# A Nanobody on a DUF3846 Domain-Containing Protein, Residue by Residue

The target is a DUF3846 domain-containing protein, and the binder is a nanobody of 125 residues. Both the structures and the binding outcomes described here are computed from modelled complexes of the two proteins, not measured, so whether any design truly binds is unknown. Residues are numbered sequentially along each chain shown, not by an antibody scheme.

Target sequence: MTAVSILVIPADSAEAVRVESIEPGLEPFQKLVGGYIEQLPGRDAPGVSGYSWLAYVNEEGKLENLPVNERATAFMHSVGGIHDWDAINGAMFIIGEGDGEESDYADIPPQLLHFAGQSMDISIPA

Starting design: QVQLQESGGGLVQPGGSLRLSCAASGLTFNIRVTGWFRQAPGKEREFVAMIRRVRDRTDYADSVKGRFTISRDNGKNTVYLQMDSLKPEDTAVYYCAAKRFPSGSTREPESYDSWGQGTQVTVSS

Here is the predicted structure of the unmutated complex.
Amino acid sequence: MTAVSILVIPADSAEAVRVESIEPGLEPFQKLVGGYIEQLPGRDAPGVSGYSWLAYVNEEGKLENLPVNERATAFMHSVGGIHDWDAINGAMFIIGEGDGEESDYADIPPQLLHFAGQSMDISIPA
Amino acid sequence: QVQLQESGGGLVQPGGSLRLSCAASGLTFNIRVTGWFRQAPGKEREFVAMIRRVRDRTDYADSVKGRFTISRDNGKNTVYLQMDSLKPEDTAVYYCAAKRFPSGSTREPESYDSWGQGTQVTVSS
């Protein structure tokens, strides 16, 4: 069993930001973003040395005119993951980075969930 | 874009030591795995060692275990390969490579997105 917890940030503000459990893989990732994936720059989790996270979006989101994701954009701006003038289009998800022993991916660190909620000014249901 | 620059190669006698450096610049936060590969004349490029960003987890080719040590200096965006007890069969051009996805093979050159230009290591009497 290699399922991990991820944070899904839908572009439609009527859909809740949520934690989901998935088995990592190209097909589940592509389904989450609705197309081919693009990894955005990641950072170490705040206050947790040696633990990291990755963000994924649709690699053609701007070319396909997917809607601006205001919540994902706010989060990425606060972590310095995209330029201040840039935005995220379409759905985004965030996943913990594994060390490769049993999985290349890990549960999203709880510290990052807290930070994400603050960055987007929302409560994230478990 | 990530740029990688190797240094530290040279000529050394059997049993000697060398320390290779791989300095990274550009979008260095995209580097999730750094690997060292080597290529001897007439041979395919082969895996030597890798280090992951997460907890600096390492892996080594069987032929270098116990003799080579890969490490990372977080403050300088530099990965090192300490090579001890060098043998003539270690003679090769050594390449540093970076991988932006943590998933997939870490031992296959095709999985790495960025490459340095290489540094020559020659072990001979």

In the starting model, all three binding loops of the nanobody touch the target. In CDR1, Phe29 rests against the target's Pro41 and Arg43, while Arg32 hydrogen-bonds to Ser52 and forms a salt bridge with Glu97. CDR2 faces an acidic stretch of the target: Arg52, Arg55 and Arg57 all engage Asp99, Arg52 also pairs with Asp104, and Val54 sits against Glu97, Gly98 and Asp99. Arg53 forms a salt bridge with Asp44. In CDR3, the backbone of Arg100 hydrogen-bonds to Gln39, Phe101 lies on Gln39, Pro102 contacts Leu54 and Glu97, and Ser103 and Gly104 reach Asp104.

Each variant below carries one substitution and is compared with the parent, the best design so far.

## 1. Phenylalanine 29 to isoleucine

This CDR1 substitution is predicted to improve binding by a large margin, and the variant becomes the parent. Phe29 touches the target's Pro41 and Arg43; Ile29 keeps only Pro41. Elsewhere, the binder's Arg57 no longer packs against Asp99. On contacts alone the change looks like a small loss, so they do not explain the gain.

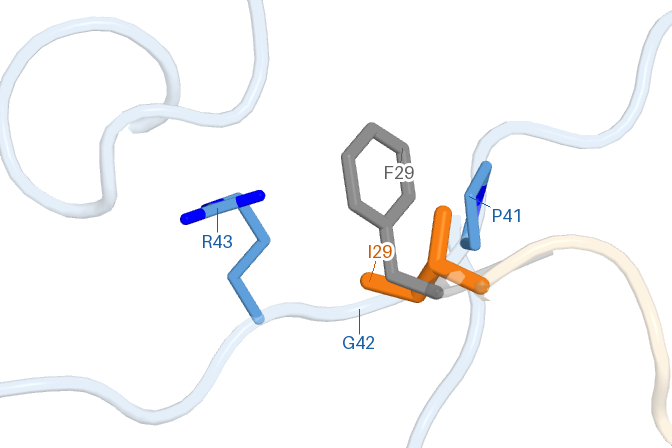
Phenylalanine 29 to isoleucine, with the old side chain in gray, the new one in orange and the target's Pro41, Gly42 and Arg43 in blue. Here and below, any dashes link polar atoms that lie close in one sampled model; the description keeps to bonds found in a majority of the models.

## 2. Valine 54 to tyrosine

Replacing this CDR2 valine is predicted to impair binding severely, so the parent is kept. Val54 nestles against the target's Glu97, Gly98 and Asp99. With tyrosine, the model gives no placement that can be trusted, so no new contacts can be read. Tyrosine is much larger, and a likely reason is that the space beside these residues suits a small side chain.

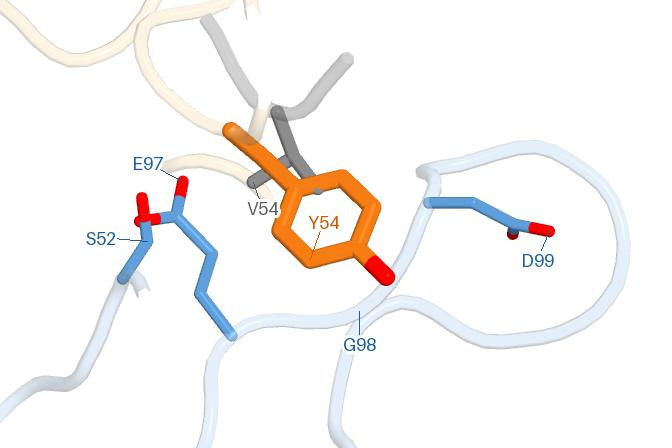
Valine 54 to tyrosine, beside the target's Ser52, Glu97, Gly98 and Asp99.

## 3. Serine 103 to lysine

Computed binding goes down sharply with this CDR3 substitution, and the parent stands. Ser103 lies against the target's Asp104 and Tyr105. Lysine brings a positive charge close to Asp104, which might seem a good match, yet the variant's pose is too uncertain to show whether the two ever pair. The contacts leave the result unexplained.

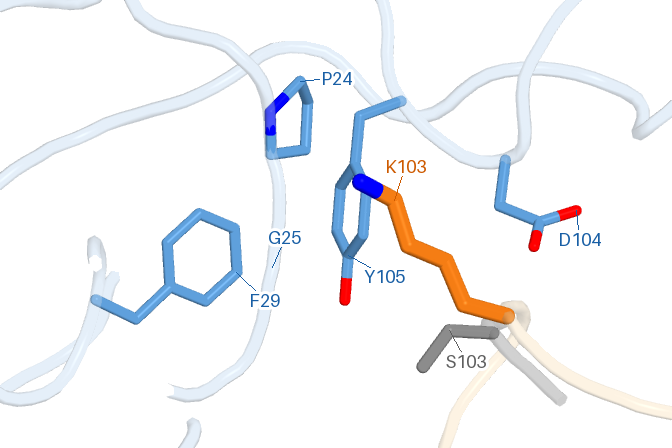
Serine 103 to lysine, laid onto the parent's pose, with the target's Pro24, Gly25, Phe29, Asp104 and Tyr105.

## 4. Phenylalanine 101 to glutamine

This substitution, also in CDR3, is expected to hurt binding badly; the parent does not change. Phe101 packs against the target's Gln39, and no reliable arrangement emerges for Gln101. Glutamine could in principle hydrogen-bond with Gln39, but it lacks an aromatic ring. The loss of that flat, greasy surface probably matters here.

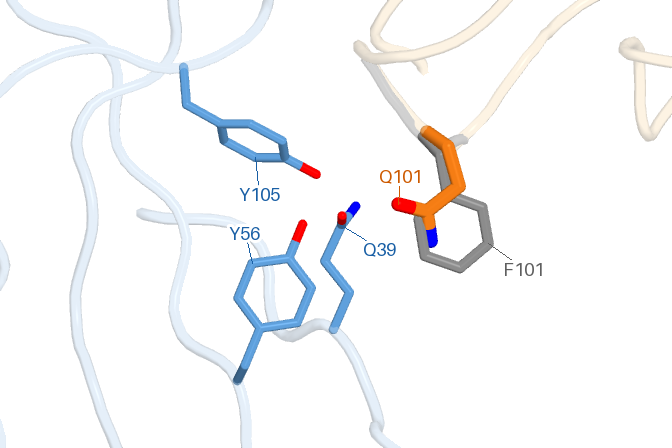
Phenylalanine 101 to glutamine, laid onto the parent's pose, with the target's Gln39, Tyr56 and Tyr105.

## 5. Valine 54 to isoleucine

A gentler change at position 54 is also computed to be strongly unfavorable, and valine stays in the parent. Isoleucine keeps valine's branched, hydrophobic character and adds a single carbon. Even so, the model cannot settle on a pose that would replace valine's contacts with Glu97, Gly98 and Asp99. The added bulk may be enough to disturb a close fit.

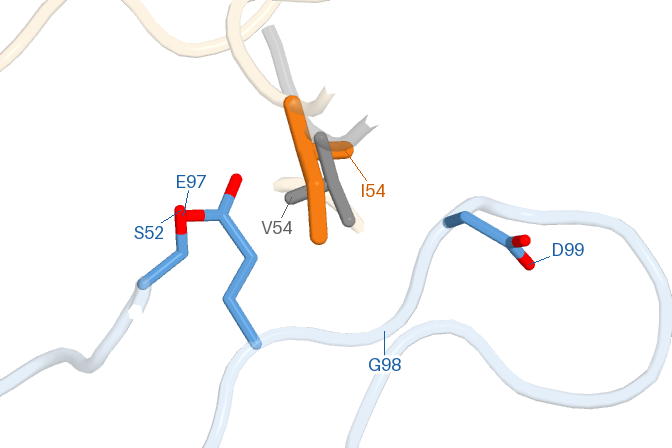
Valine 54 to isoleucine, beside the target's Ser52, Glu97, Gly98 and Asp99.

## 6. Arginine 32 to histidine

The variant is predicted to weaken binding greatly, leaving the parent in place. Arg32, in CDR1, hydrogen-bonds to the target's Ser52 and forms a salt bridge with Glu97. Histidine is shorter and mostly uncharged at neutral pH, so it is a poor substitute for a partner to glutamate. That is the probable cause, although the variant's own contacts cannot be read with confidence.

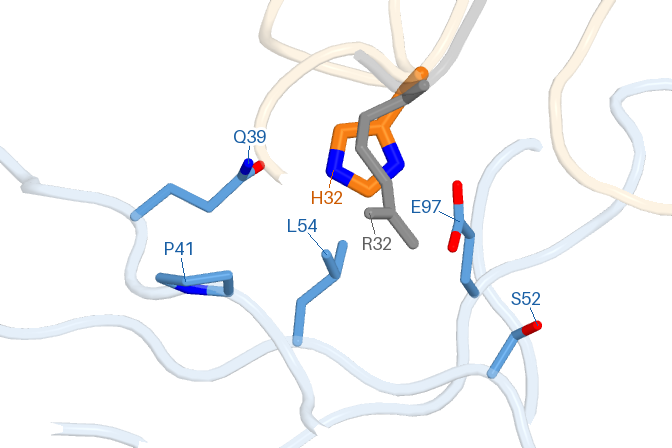
Arginine 32 to histidine, near the target's Gln39, Pro41, Ser52, Leu54 and Glu97.

## 7. Arginine 52 to histidine

Here too, computed binding goes down by a wide margin, and the parent remains. The Arg52 side chain, in CDR2, does several jobs: it hydrogen-bonds to the backbone of the target's Asp99, packs on that residue and forms a salt bridge with Asp104. Histidine lacks arginine's large charged group, which can bond to several partners at once. This may be why no dependable pose is found.

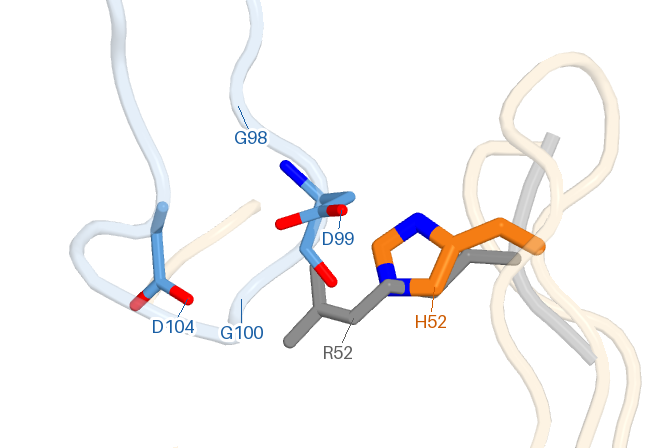
Arginine 52 to histidine, laid onto the parent's pose, with the target's Gly98, Asp99, Gly100 and Asp104.

## 8. Arginine 100 to glutamine

This CDR3 substitution is expected to hurt binding substantially, so it is not carried forward. The contact recorded for Arg100 is a hydrogen bond from its backbone to the target's Gln39, which glutamine could also make in principle. No side-chain contact is lost on paper, and the variant's placement is uncertain. The contacts therefore do not account for the drop.

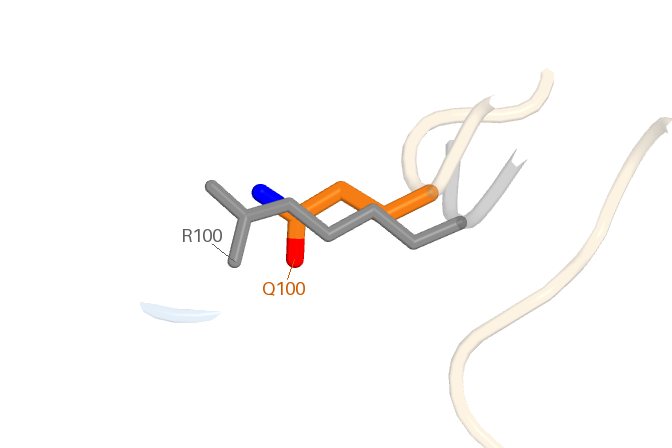
Arginine 100 to glutamine, where no target residue is close enough to be drawn.

## 9. Proline 102 to leucine

Exchanging this CDR3 proline is computed to be highly unfavorable, and the parent keeps it. Pro102 packs against the target's Leu54, Glu97 and Tyr105. Leucine is also hydrophobic, so greasiness alone does not distinguish the two. Proline, however, stiffens the chain, and a more flexible loop may hold its shape less well. The model offers no credible pose for Leu102.

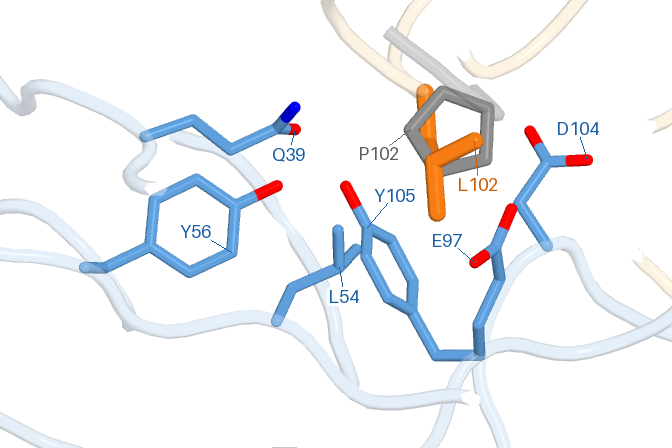
Proline 102 to leucine, near the target's Gln39, Leu54, Tyr56, Glu97, Asp104 and Tyr105.

## 10. Arginine 32 to tyrosine

A second substitution at position 32 is predicted to impair binding heavily; arginine is retained. Tyrosine could still hydrogen-bond through its hydroxyl, but it has no positive charge to answer the target's Glu97. Losing that salt bridge is the likeliest explanation. What Tyr32 does instead cannot be said, since its modelled position is not reliable.

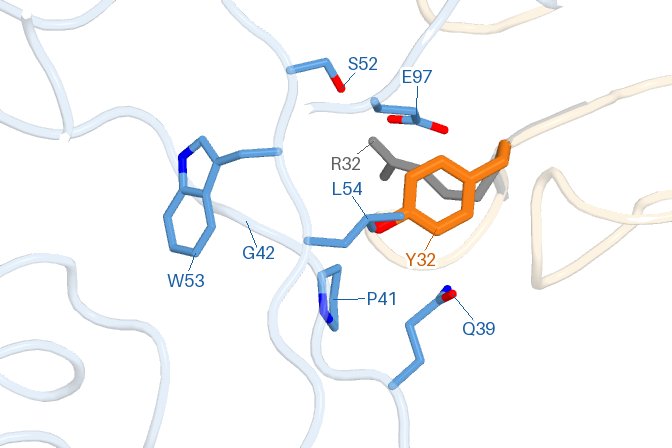
Arginine 32 to tyrosine, laid onto the parent's pose, with the target's Gln39, Pro41, Gly42, Ser52, Trp53, Leu54 and Glu97.

## 11. Arginine 52 to lysine

Although this substitution preserves the positive charge, it is predicted to weaken binding strongly, and the parent is unchanged. Arg52 engages both Asp99 and Asp104 of the target. Lysine can form a salt bridge, but its smaller charged group offers fewer ways to bond with two partners together. Charge alone, it seems, does not fill this role, though the uncertain pose hides the details.

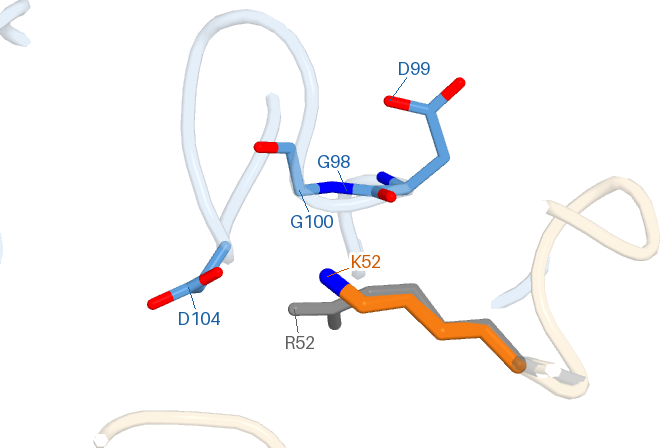
Arginine 52 to lysine, laid onto the parent's pose, with the target's Gly98, Asp99, Gly100 and Asp104.

## 12. Phenylalanine 101 to valine

Computed binding falls steeply with this variant, and phenylalanine stays. Valine is hydrophobic but small and not aromatic, so it offers less surface to the target's Gln39. That shortfall plausibly explains the result. No trustworthy pose is available to show where Val101 would lie.

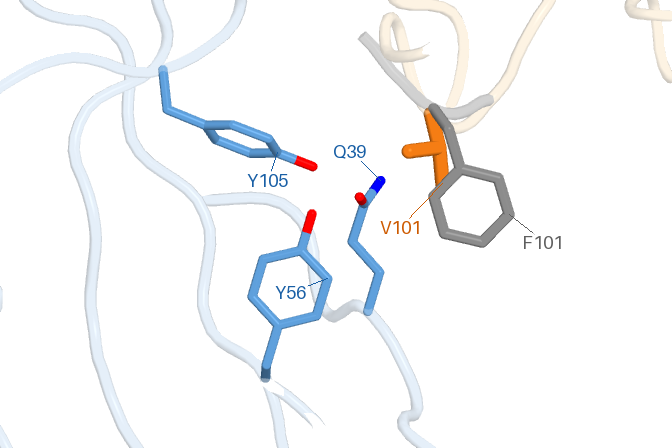
Phenylalanine 101 to valine, laid onto the parent's pose, with the target's Gln39, Tyr56 and Tyr105.

## 13. Arginine 57 to leucine

This CDR2 substitution is expected to hurt binding markedly, so the parent is kept. The Arg57 side chain hydrogen-bonds to the backbone of the target's Asp99, forms a salt bridge with the same residue and packs on Glu101. Leucine can do neither of the first two, and a greasy side chain is poorly matched to acidic surroundings. The model finds no convincing pose for it.

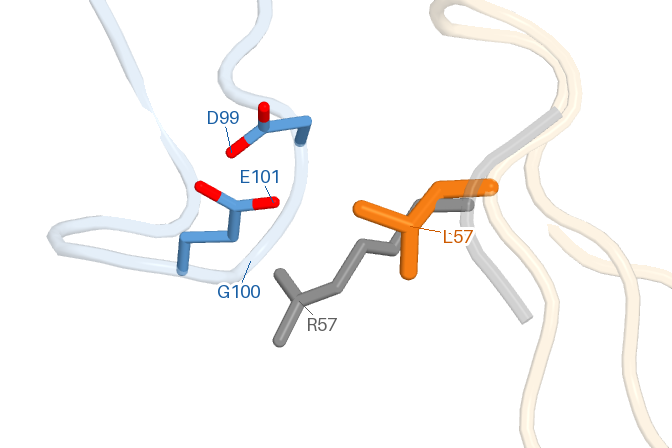
Arginine 57 to leucine, beside the target's Asp99, Gly100 and Glu101.

## 14. Arginine 57 to isoleucine

Isoleucine at the same position is likewise computed to be very unfavorable, and Arg57 remains in the parent. It differs from leucine in shape, but it too lacks the charge and hydrogen-bonding groups that arginine directs at Asp99. Their absence is the simplest reading, again without a reliable pose to confirm it.

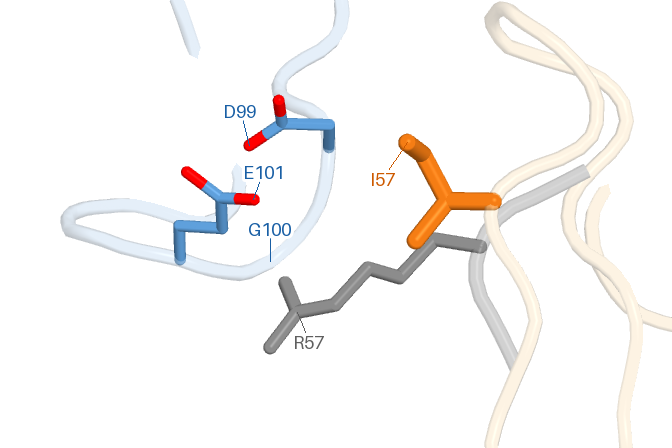
Arginine 57 to isoleucine, beside the target's Asp99, Gly100 and Glu101.

## 15. Phenylalanine 101 to tryptophan

This substitution is predicted to strengthen binding by a clear, though not large, margin, and the variant becomes the new parent. Phe101 packs only on the target's Gln39; Trp101 keeps that contact and adds Ile37 and Tyr56. Tryptophan's broader aromatic surface likely accounts for the gain.

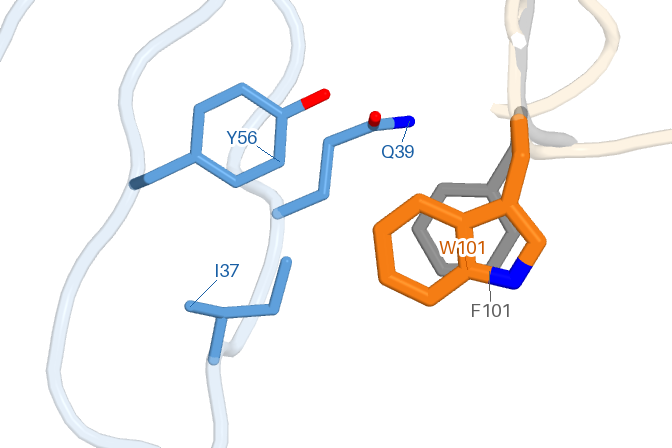
Phenylalanine 101 to tryptophan, with the target's Ile37, Gln39 and Tyr56.

## 16. Serine 103 to methionine

In the parent carrying Trp101, this substitution is predicted to improve binding clearly, and it is carried forward. Ser103 touches the target's Asp104 and Tyr105. Met103 keeps Tyr105, gives up Asp104 and gains the target's Leu26 and Phe29. Elsewhere, the binder's Arg57 loses its salt bridge with Asp99. The new hydrophobic contacts probably outweigh these losses.

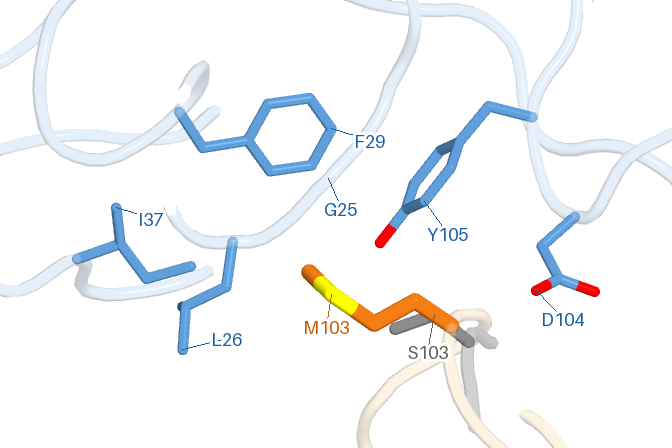
Serine 103 to methionine, with the target's Gly25, Leu26, Phe29, Ile37, Asp104 and Tyr105.

## The final design

The last variant is the best overall, and its predicted binding is far better than that of the starting design. It carries Ile29, Trp101 and Met103, and its modelled interface is confident.

Final design: QVQLQESGGGLVQPGGSLRLSCAASGLTINIRVTGWFRQAPGKEREFVAMIRRVRDRTDYADSVKGRFTISRDNGKNTVYLQMDSLKPEDTAVYYCAAKRWPMGSTREPESYDSWGQGTQVTVSS

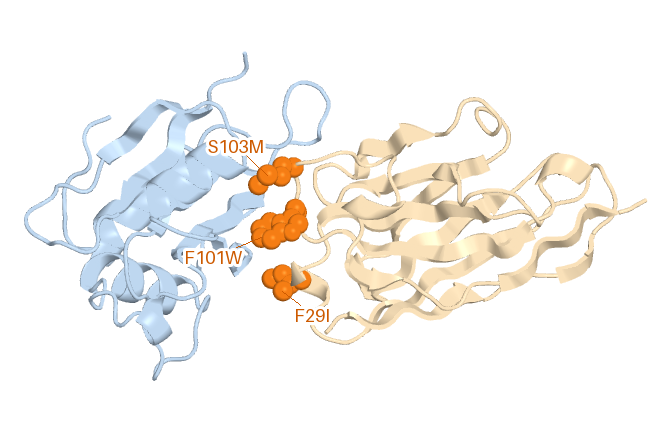
The whole final complex, with the target in pale blue, the binder in pale orange and the side chains that differ from the start as orange spheres.

## What this target wants from a binder

The predictions favor arginines facing the target's acidic patch. Arg32 answers Glu97, and neither histidine nor tyrosine replaces it. Arg52 serves Asp99 and Asp104, where even lysine falls short. Arg57 bonds to Asp99, and leucine and isoleucine both fail there. Arg55 also pairs with Asp99, but it was never varied.

Between these arginines, position 54 favors compact valine; isoleucine and tyrosine, both larger, are disfavored.

In CDR3, position 101 calls for a broad aromatic side chain against Ile37, Gln39 and Tyr56: tryptophan is preferred to phenylalanine, while glutamine and valine do poorly. Position 103 favors methionine, which reaches Leu26, Phe29 and Tyr105. Lysine is disfavored there, though it was tried before Trp101 was in place. Proline is the better choice at 102, on the evidence of one replacement.

Two preferences lack a clear explanation: isoleucine over phenylalanine at 29, and arginine over glutamine at 100. They are best kept as observations, not rules.

What to avoid, then, is removing the arginines that meet the acidic patch, adding bulk at 54, or giving up aromatic surface at 101.